# Fitting a nanobody to the strands and loops of an acetyltransferase

The surface covered by this nanobody consisted of several β-strands, where charged side chains mingled with leucines, and a neighbouring loop carrying a leucine, a proline and a phenylalanine. It belonged to the [ribosomal protein bS18]-alanine N-acetyltransferase of Halomonadaceae. Every structure here was predicted, and every change in binding was computed rather than measured.

The target sequence: MTEAQRLALQALNGRYLAELAALERLGQRYPWSEGQLAKALDDADTNVWGALAGEGYVLGFAVLCRLPFDAELQAITVAPAARRQGIAGALLVRLEQQARAWGSERLLLEVRESNTAAIALYRGHGFVEDGRRRGYYPALAGQREDALLMSRPLI

The starting nanobody: EVQLLESGGGLVQPGGSLRLSCAASGFTSDDDMESWVRQAPGKGPEWVSGIELDDGNTYYADSVKGRFTISRDNSKNTLYLQMNSLRAEDTAVYYCARGRSTDGVYYRRIKYRGQGTLVTVSS

A model of the two together, with the target as the first chain:
Amino acid sequence: MTEAQRLALQALNGRYLAELAALERLGQRYPWSEGQLAKALDDADTNVWGALAGEGYVLGFAVLCRLPFDAELQAITVAPAARRQGIAGALLVRLEQQARAWGSERLLLEVRESNTAAIALYRGHGFVEDGRRRGYYPALAGQREDALLMSRPLI
Amino acid sequence: EVQLLESGGGLVQPGGSLRLSCAASGFTSDDDMESWVRQAPGKGPEWVSGIELDDGNTYYADSVKGRFTISRDNSKNTLYLQMNSLRAEDTAVYYCARGRSTDGVYYRRIKYRGQGTLVTVSS
Repeated sequence: MTEAQRLALQALNGRYLAELAALERLGQRYPWSEGQLAKALDDADTNVWGALAGEGYVLGFAVLCRLPFDAELQAITVAPAARRQGIAGALLVRLEQQARAWGSERLLLEVRESNTAAIALYRGHGFVEDGRRRGYYPALAGQREDALLMSRPLI
Repeated sequence: EVQLLESGGGLVQPGGSLRLSCAASGFTSDDDMESWVRQAPGKGPEWVSGIELDDGNTYYADSVKGRFTISRDNSKNTLYLQMNSLRAEDTAVYYCARGRSTDGVYYRRIKYRGQGTLVTVSS
């Protein structure tokens, strides 16, 4: 309880780049590059939100981009050792709050069709499937995998 | 650096016509659609029409089919919307928009929009 009560959700800046890159490589089968993370940390329309332990280590992070009408969750990564502790859900709630503060109409995301755990999480947060991009994601052995397009109305 | 500039809005009577223009500059090649999106006072944005930058294929919302025509002059990087048989419910700020198309969701990945041009349809 005490450590969970000290979890801090905060916007991160470029000083976290190396830690986020390491976490992304650890936590994702298809990680963003360090360059992609650096661009997100520097972009005026993009917020990187971190879930930090009491000692200040990043346990998970998410990338939220402001679009002209909507907001887009572009990445969400939780350390494997910290999974199943509600961190992804807490980040998602924080992103929803930020998107509402921006006045966004919807929160959008794209997810691999095989990622059933993430899809279940998003459905539990009111996301619905509203499209599909065929063969959007690279997969093993040169194969491709569809992306499910999901959204949640915020207004 | 990137810019979308709409023009051509104004006051018009029901049944009238108006042509909107949008000059685009500074965009990269990984965008594949330009669109018109409108927003009536007190309402959310409504996608109106789109054109694919590679193929020139055009798409329309049911509410405007047969009345509106989207087109693009690639040599001038200019998008147009010819609006005929205008109705009071067409009153809105019209935005030029650019981004990626998505099957079944024509404006889901709008990355850029202009400041908009007001169209008022009133007797």

Numbering ran sequentially along each chain, without an antibody scheme. At the start, the binder's framework residues V37, P45, Y95 and R113, together with I110 in its CDR3 loop, surrounded target F69. Elsewhere in CDR3, R109 formed salt bridges with target E72 and E110, and T102 rested against target R133 and L149. Each mutant was built on, and compared with, the best design so far, called the reference.

## 1. Positions 100, 107 and 108

Three CDR3 mutations, R to F at position 100, Y to F at 107 and R to I at 108, gave a predicted gain. Binder R100 had sat near the equally positive target R133, whereas F100 lay against R133 and L149, plausibly replacing repulsion with packing. The other two positions had only grazed the target; now F107 met target D130, and I108 made a backbone hydrogen bond with target R106. All three entered the reference, with their separate contributions unknown.

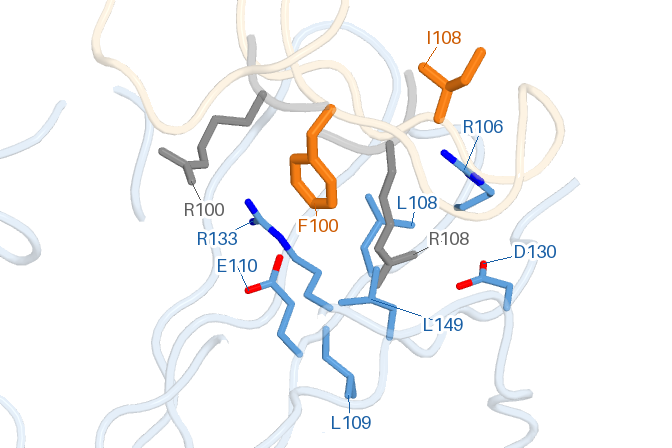
R to F at 100 and R to I at 108, with old side chains gray, new ones orange, and target residues including R106, R133 and L149 blue. These views use one predicted model apiece and draw its polar contacts as dashes; the text goes by what most predictions agree on, which may be fewer bonds.

## 2. Positions 100 and 108

With F to R at position 100 and I to L at 108, computed binding went down. The arginine again faced target R133, while the contact with target L149 and the hydrogen bond to target R106 disappeared. Binder K111 also lost a salt bridge with target E72.

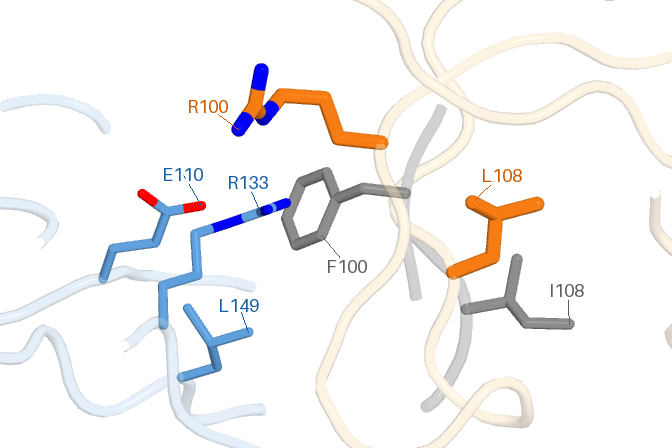
F to R at 100 and I to L at 108, with target E110, R133 and L149.

## 3. Positions 100 and 110

Combining F to E at position 100 with I to W at 110 ranked far worse. No reliable arrangement of the complex emerged. Glutamate might have complemented target R133, but it sacrificed the aromatic ring, and tryptophan may have been too bulky for isoleucine's place against target P68 and F69.

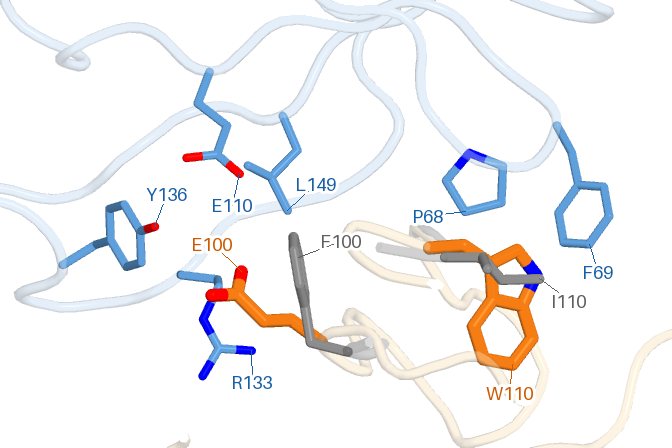
I to W at 110 and F to E at 100, with target P68, F69 and R133.

## 4. Positions 102 and 110

The mutant with T to H at position 102 and I to F at 110 scored below the reference. Threonine had touched target L149, and isoleucine target P68 and F69. Rings may have fitted poorly where branched side chains had been, although the new placement was too uncertain to tell.

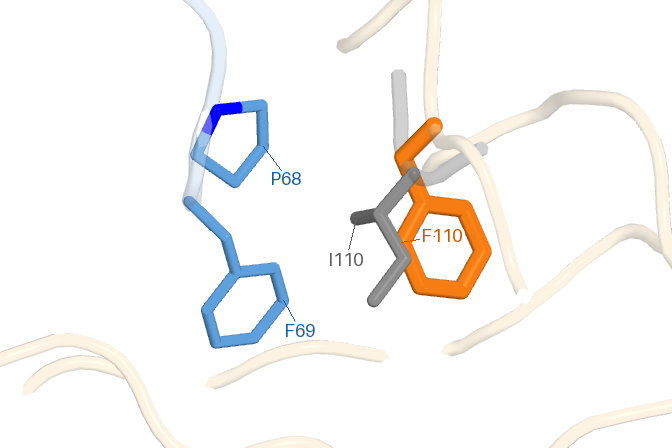
I to F at 110, beside target P68 and F69.

## 5. Positions 100 and 112

F to H at position 100, with Y to Q at 112, brought a predicted loss. Histidine stayed against target R133 and hydrogen-bonded to target E110, but left L149. Position 112, ending CDR3, only brushed target P68 in either form. Binder Y95 and R113 came off target F69, suggesting that new polar contacts did not repay the lost packing.

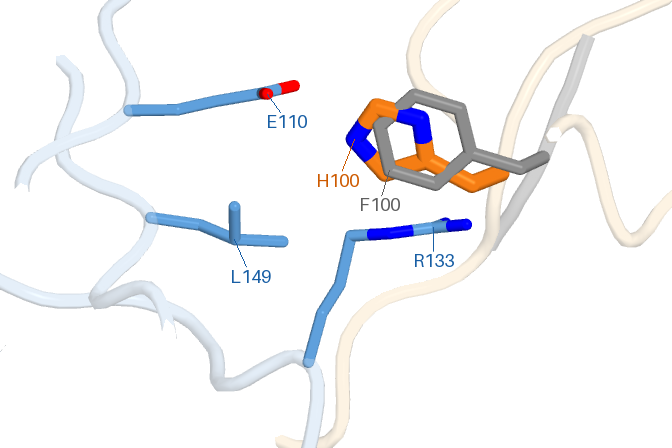
F to H at 100, among target E110, R133 and L149.

## 6. Positions 108, 109 and 111

Computed binding fell sharply with I to D at position 108, R to Y at 109 and K to R at 111. In the reference, binder R109 lay against target L108, paired with D130 and hydrogen-bonded to the M150 backbone, while binder K111 paired with target E72. The mutant could not be placed with confidence, perhaps because that network was disturbed.

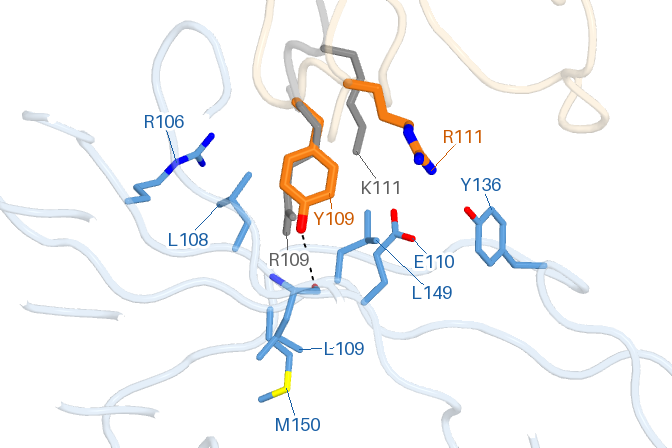
R to Y at 109 and K to R at 111, with target L108, E110 and M150.

## 7. Positions 107 and 109

F to V at position 107 and R to L at 109 scored far below the reference. The resulting geometry was unresolved. Valine offered less surface than the ring that had met target D130, and leucine could supply neither arginine's charge nor its side-chain hydrogen bonds.

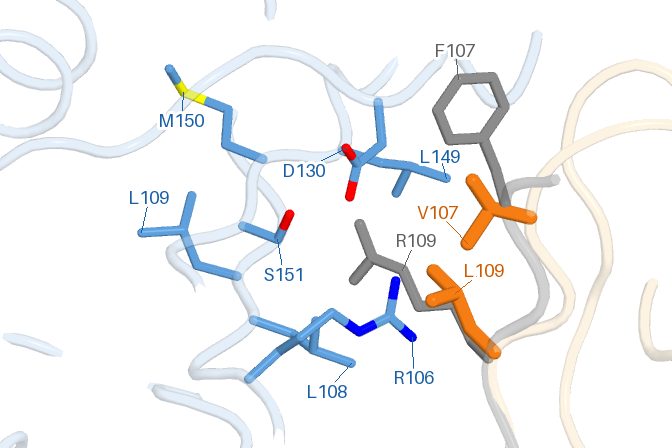
R to L at 109 and F to V at 107, with target L108, D130 and M150.

## 8. Positions 102, 111 and 112

Together, T to Q at position 102, K to N at 111 and Y to I at 112 produced a large predicted loss. Lysine had reached target L67 and E72, and a short, neutral asparagine could not preserve the salt bridge. Without a dependable structure, that remained just one possible cause.

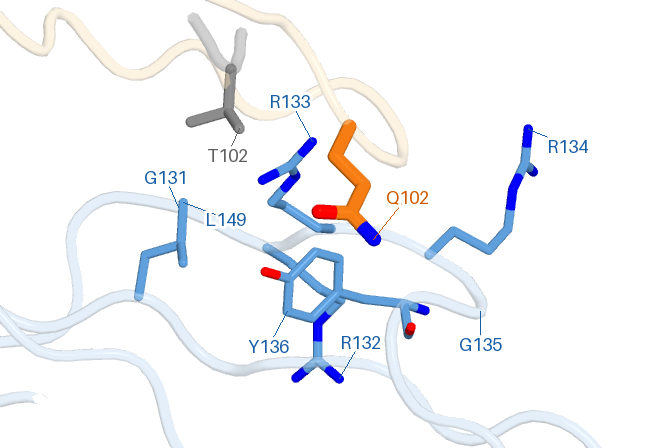
T to Q at 102, laid onto the earlier design's pose near target G131, R133 and L149.

## 9. Positions 108 and 109

The pairing of I to L at position 108 with R to Q at 109 ranked far worse. Glutamine could donate hydrogen bonds, but lacked the length and charge with which arginine had engaged target D130. No trustworthy placement was available to test that explanation.

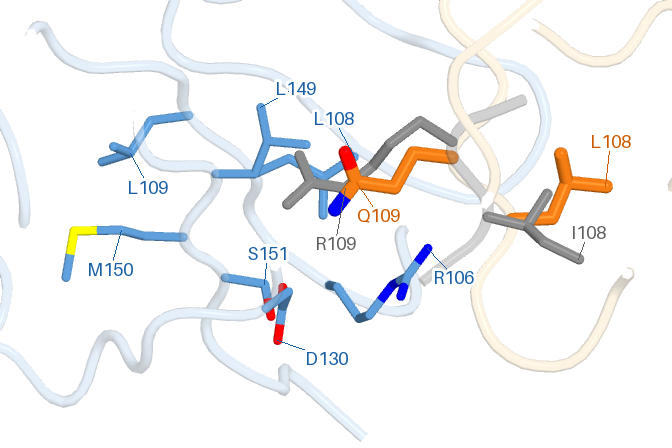
R to Q at 109 and I to L at 108, with target R106, D130 and M150.

## 10. Positions 102 and 109

After T to M at position 102 and R to N at 109, computed binding dropped steeply. The new contacts were uncertain, but asparagine was probably too short to span target D130 and M150. Methionine also added bulk where threonine had met target L149.

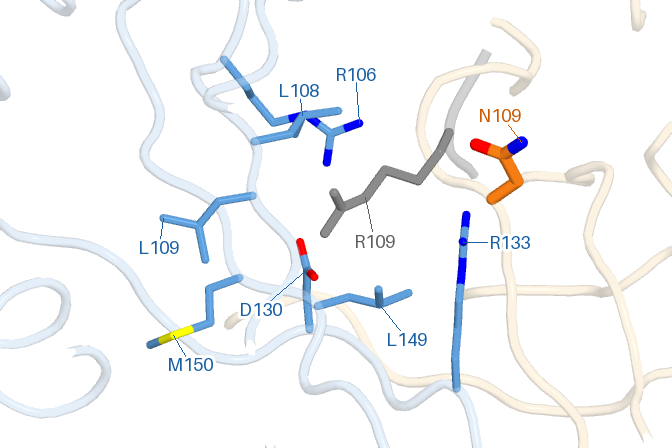
R to N at 109, near target D130, L149 and M150.

## 11. Positions 100 and 112

F to L at position 100 and Y to N at 112 led to a large predicted loss, with no convincing model of the complex. Hydrophobicity alone may not have replaced the flat ring against target R133 and L149. Alternatively, the tyrosine, despite scarcely reaching the target, may have supported CDR3.

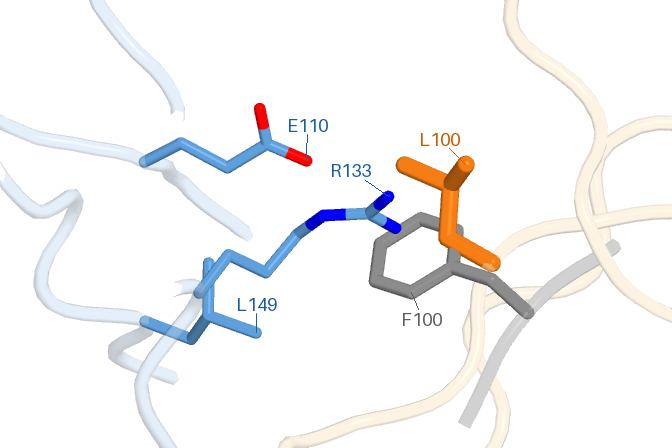
F to L at 100, beside target E110, R133 and L149.

## 12. Positions 102 and 107

With T to V at position 102 and F to N at 107, computed binding went up. Valine, shaped like threonine but nonpolar, kept target L149 and added contact with D130. Asparagine exchanged the ring's packing against target D130 for a hydrogen bond to target R106. Either could have helped, and both were carried forward.

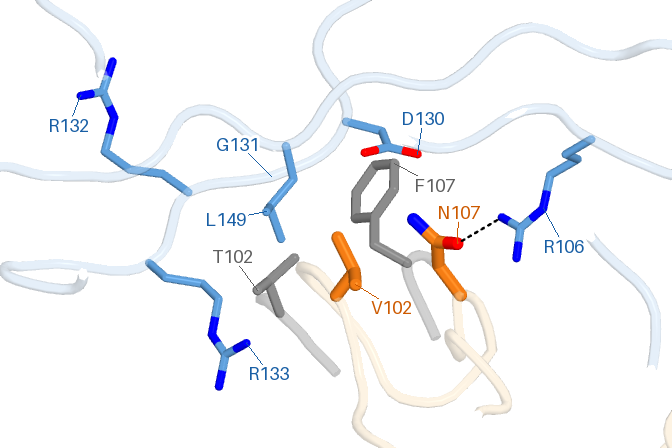
T to V at 102 and F to N at 107, with target R106, D130 and L149.

## 13. Positions 100, 107 and 109

A mutant combining F to R at position 100, N to P at 107 and R to G at 109 scored far below the new reference. The binder shifted on its target. Positive charge returned beside target R133, proline lost the hydrogen bond to target R106, and glycine gave up the links to target D130 and the L109 and M150 backbones.

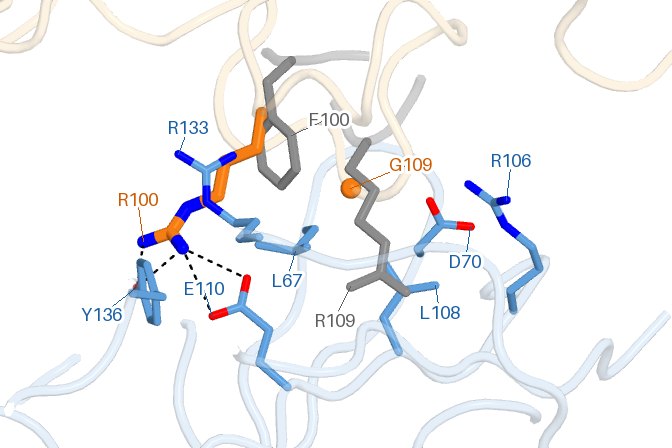
R to G at 109 and F to R at 100, with target L67, L108 and R133.

## 14. Positions 99, 103 and 110

G to A at position 99, D to R at 103 and I to L at 110, all in CDR3, ranked far worse. Only the isoleucine had made substantial contact, with target P68 and F69. Its branching may have mattered, or the loop may have changed shape; the prediction was too unsure to distinguish these.

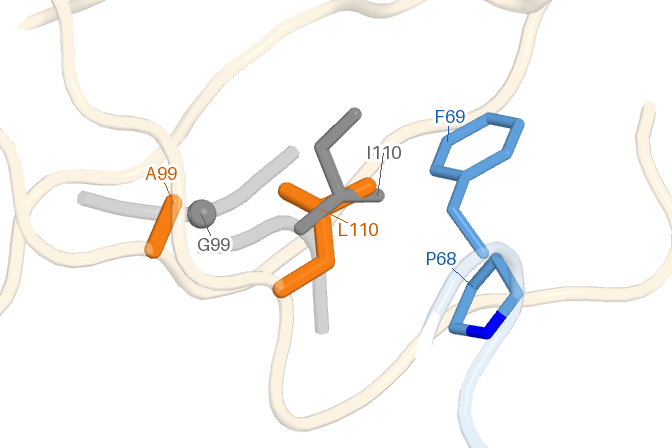
I to L at 110 and G to A at 99, with target P68 and F69.

## 15. Positions 31 and 32

In CDR1, D to L at position 31 and D to P at 32 gave a large predicted gain. Neither position consistently touched the target before or after, so their own contacts did not explain it. Binder F100 regained target L149, and binder K111 regained target L67. Removing two negative charges or stiffening CDR1 may have helped indirectly. Both mutations joined the reference.

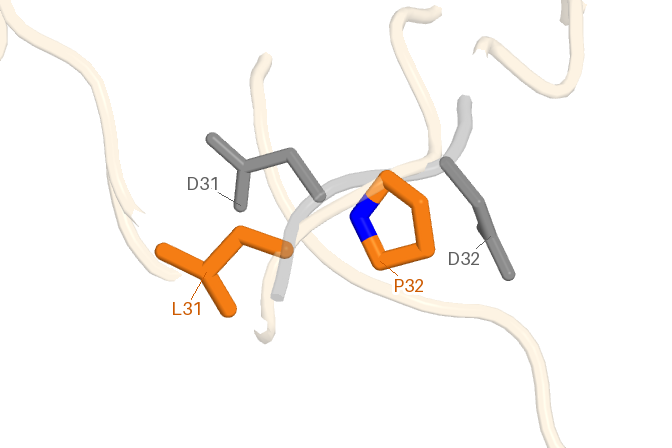
D to L at 31 and D to P at 32, with no target residue near enough to draw.

## 16. Positions 100 and 109

F to R at position 100 with R to Y at 109 ranked worse. Tyrosine lay along target R106, L108 and L149 and hydrogen-bonded to D130, but the salt bridge and the bonds to the target backbone were gone. Binder R100 again brought like charge toward target R133.

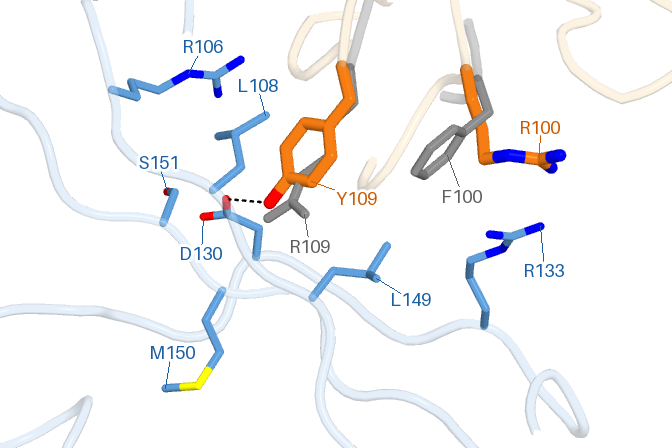
R to Y at 109 and F to R at 100, with target L108, D130 and R133.

## 17. Positions 109 and 110

R to A at position 109 and I to L at 110 sent computed binding far down. Alanine removed the side chain that had reached target D130 and M150, and leucine altered the shape presented to target F69. Both were plausible causes, though the complex could not be reliably modelled.

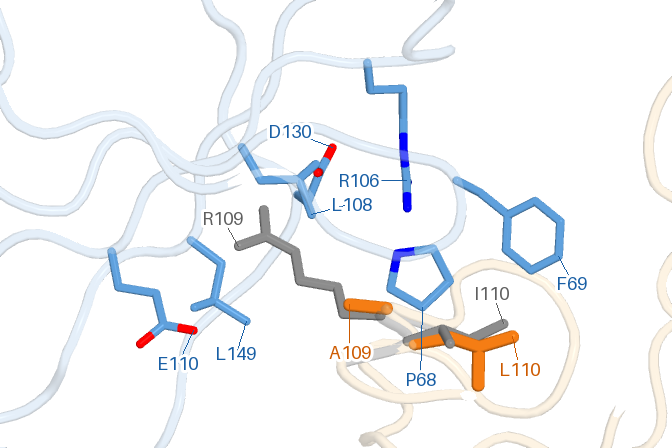
R to A at 109 and I to L at 110, with target P68, F69 and D130.

## What the predictions favored

The best design was mutant 15, which ranked far better than the start and had a confidently predicted interface: EVQLLESGGGLVQPGGSLRLSCAASGFTSDLPMESWVRQAPGKGPEWVSGIELDDGNTYYADSVKGRFTISRDNSKNTLYLQMNSLRAEDTAVYYCARGFSVDGVYNIRIKYRGQGTLVTVSS

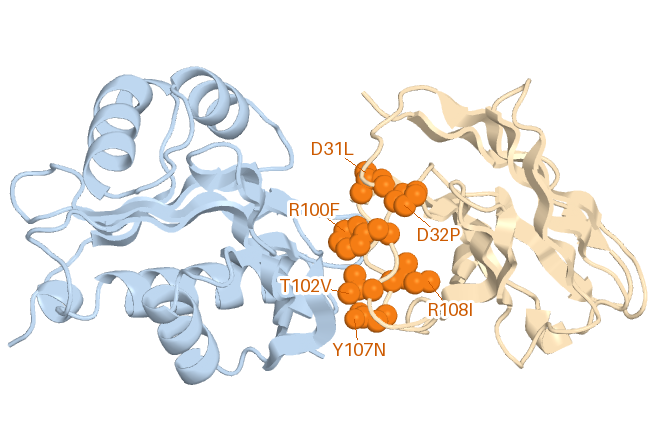
The whole final complex, with the target pale blue, the binder pale orange and side chains differing from the start as orange spheres.

This binder retained the new L31, P32, F100, V102, N107 and I108. Mutations always came in groups, so preferences at single positions remained inferences.

Around target P68 and F69, the predictions favored binder I110 and close packing from framework V37, P45, Y95 and R113. On the strands, they favored long, positive side chains: binder R109 reaching target D130 and the L109 and M150 backbones, and binder K111 pairing with target E72 and E110. Near target R133 and L149, they favored an uncharged aromatic at binder position 100 and a small branched residue at 102. Binder N107 and I108 added hydrogen bonds, finally to target D130 and R106, while CDR1 did better with leucine and proline than with aspartates at 31 and 32.

The predictions argued against positive charge facing target R133, and against replacing binder F100, R109, I110 or K111: every mutant that replaced one scored below its reference.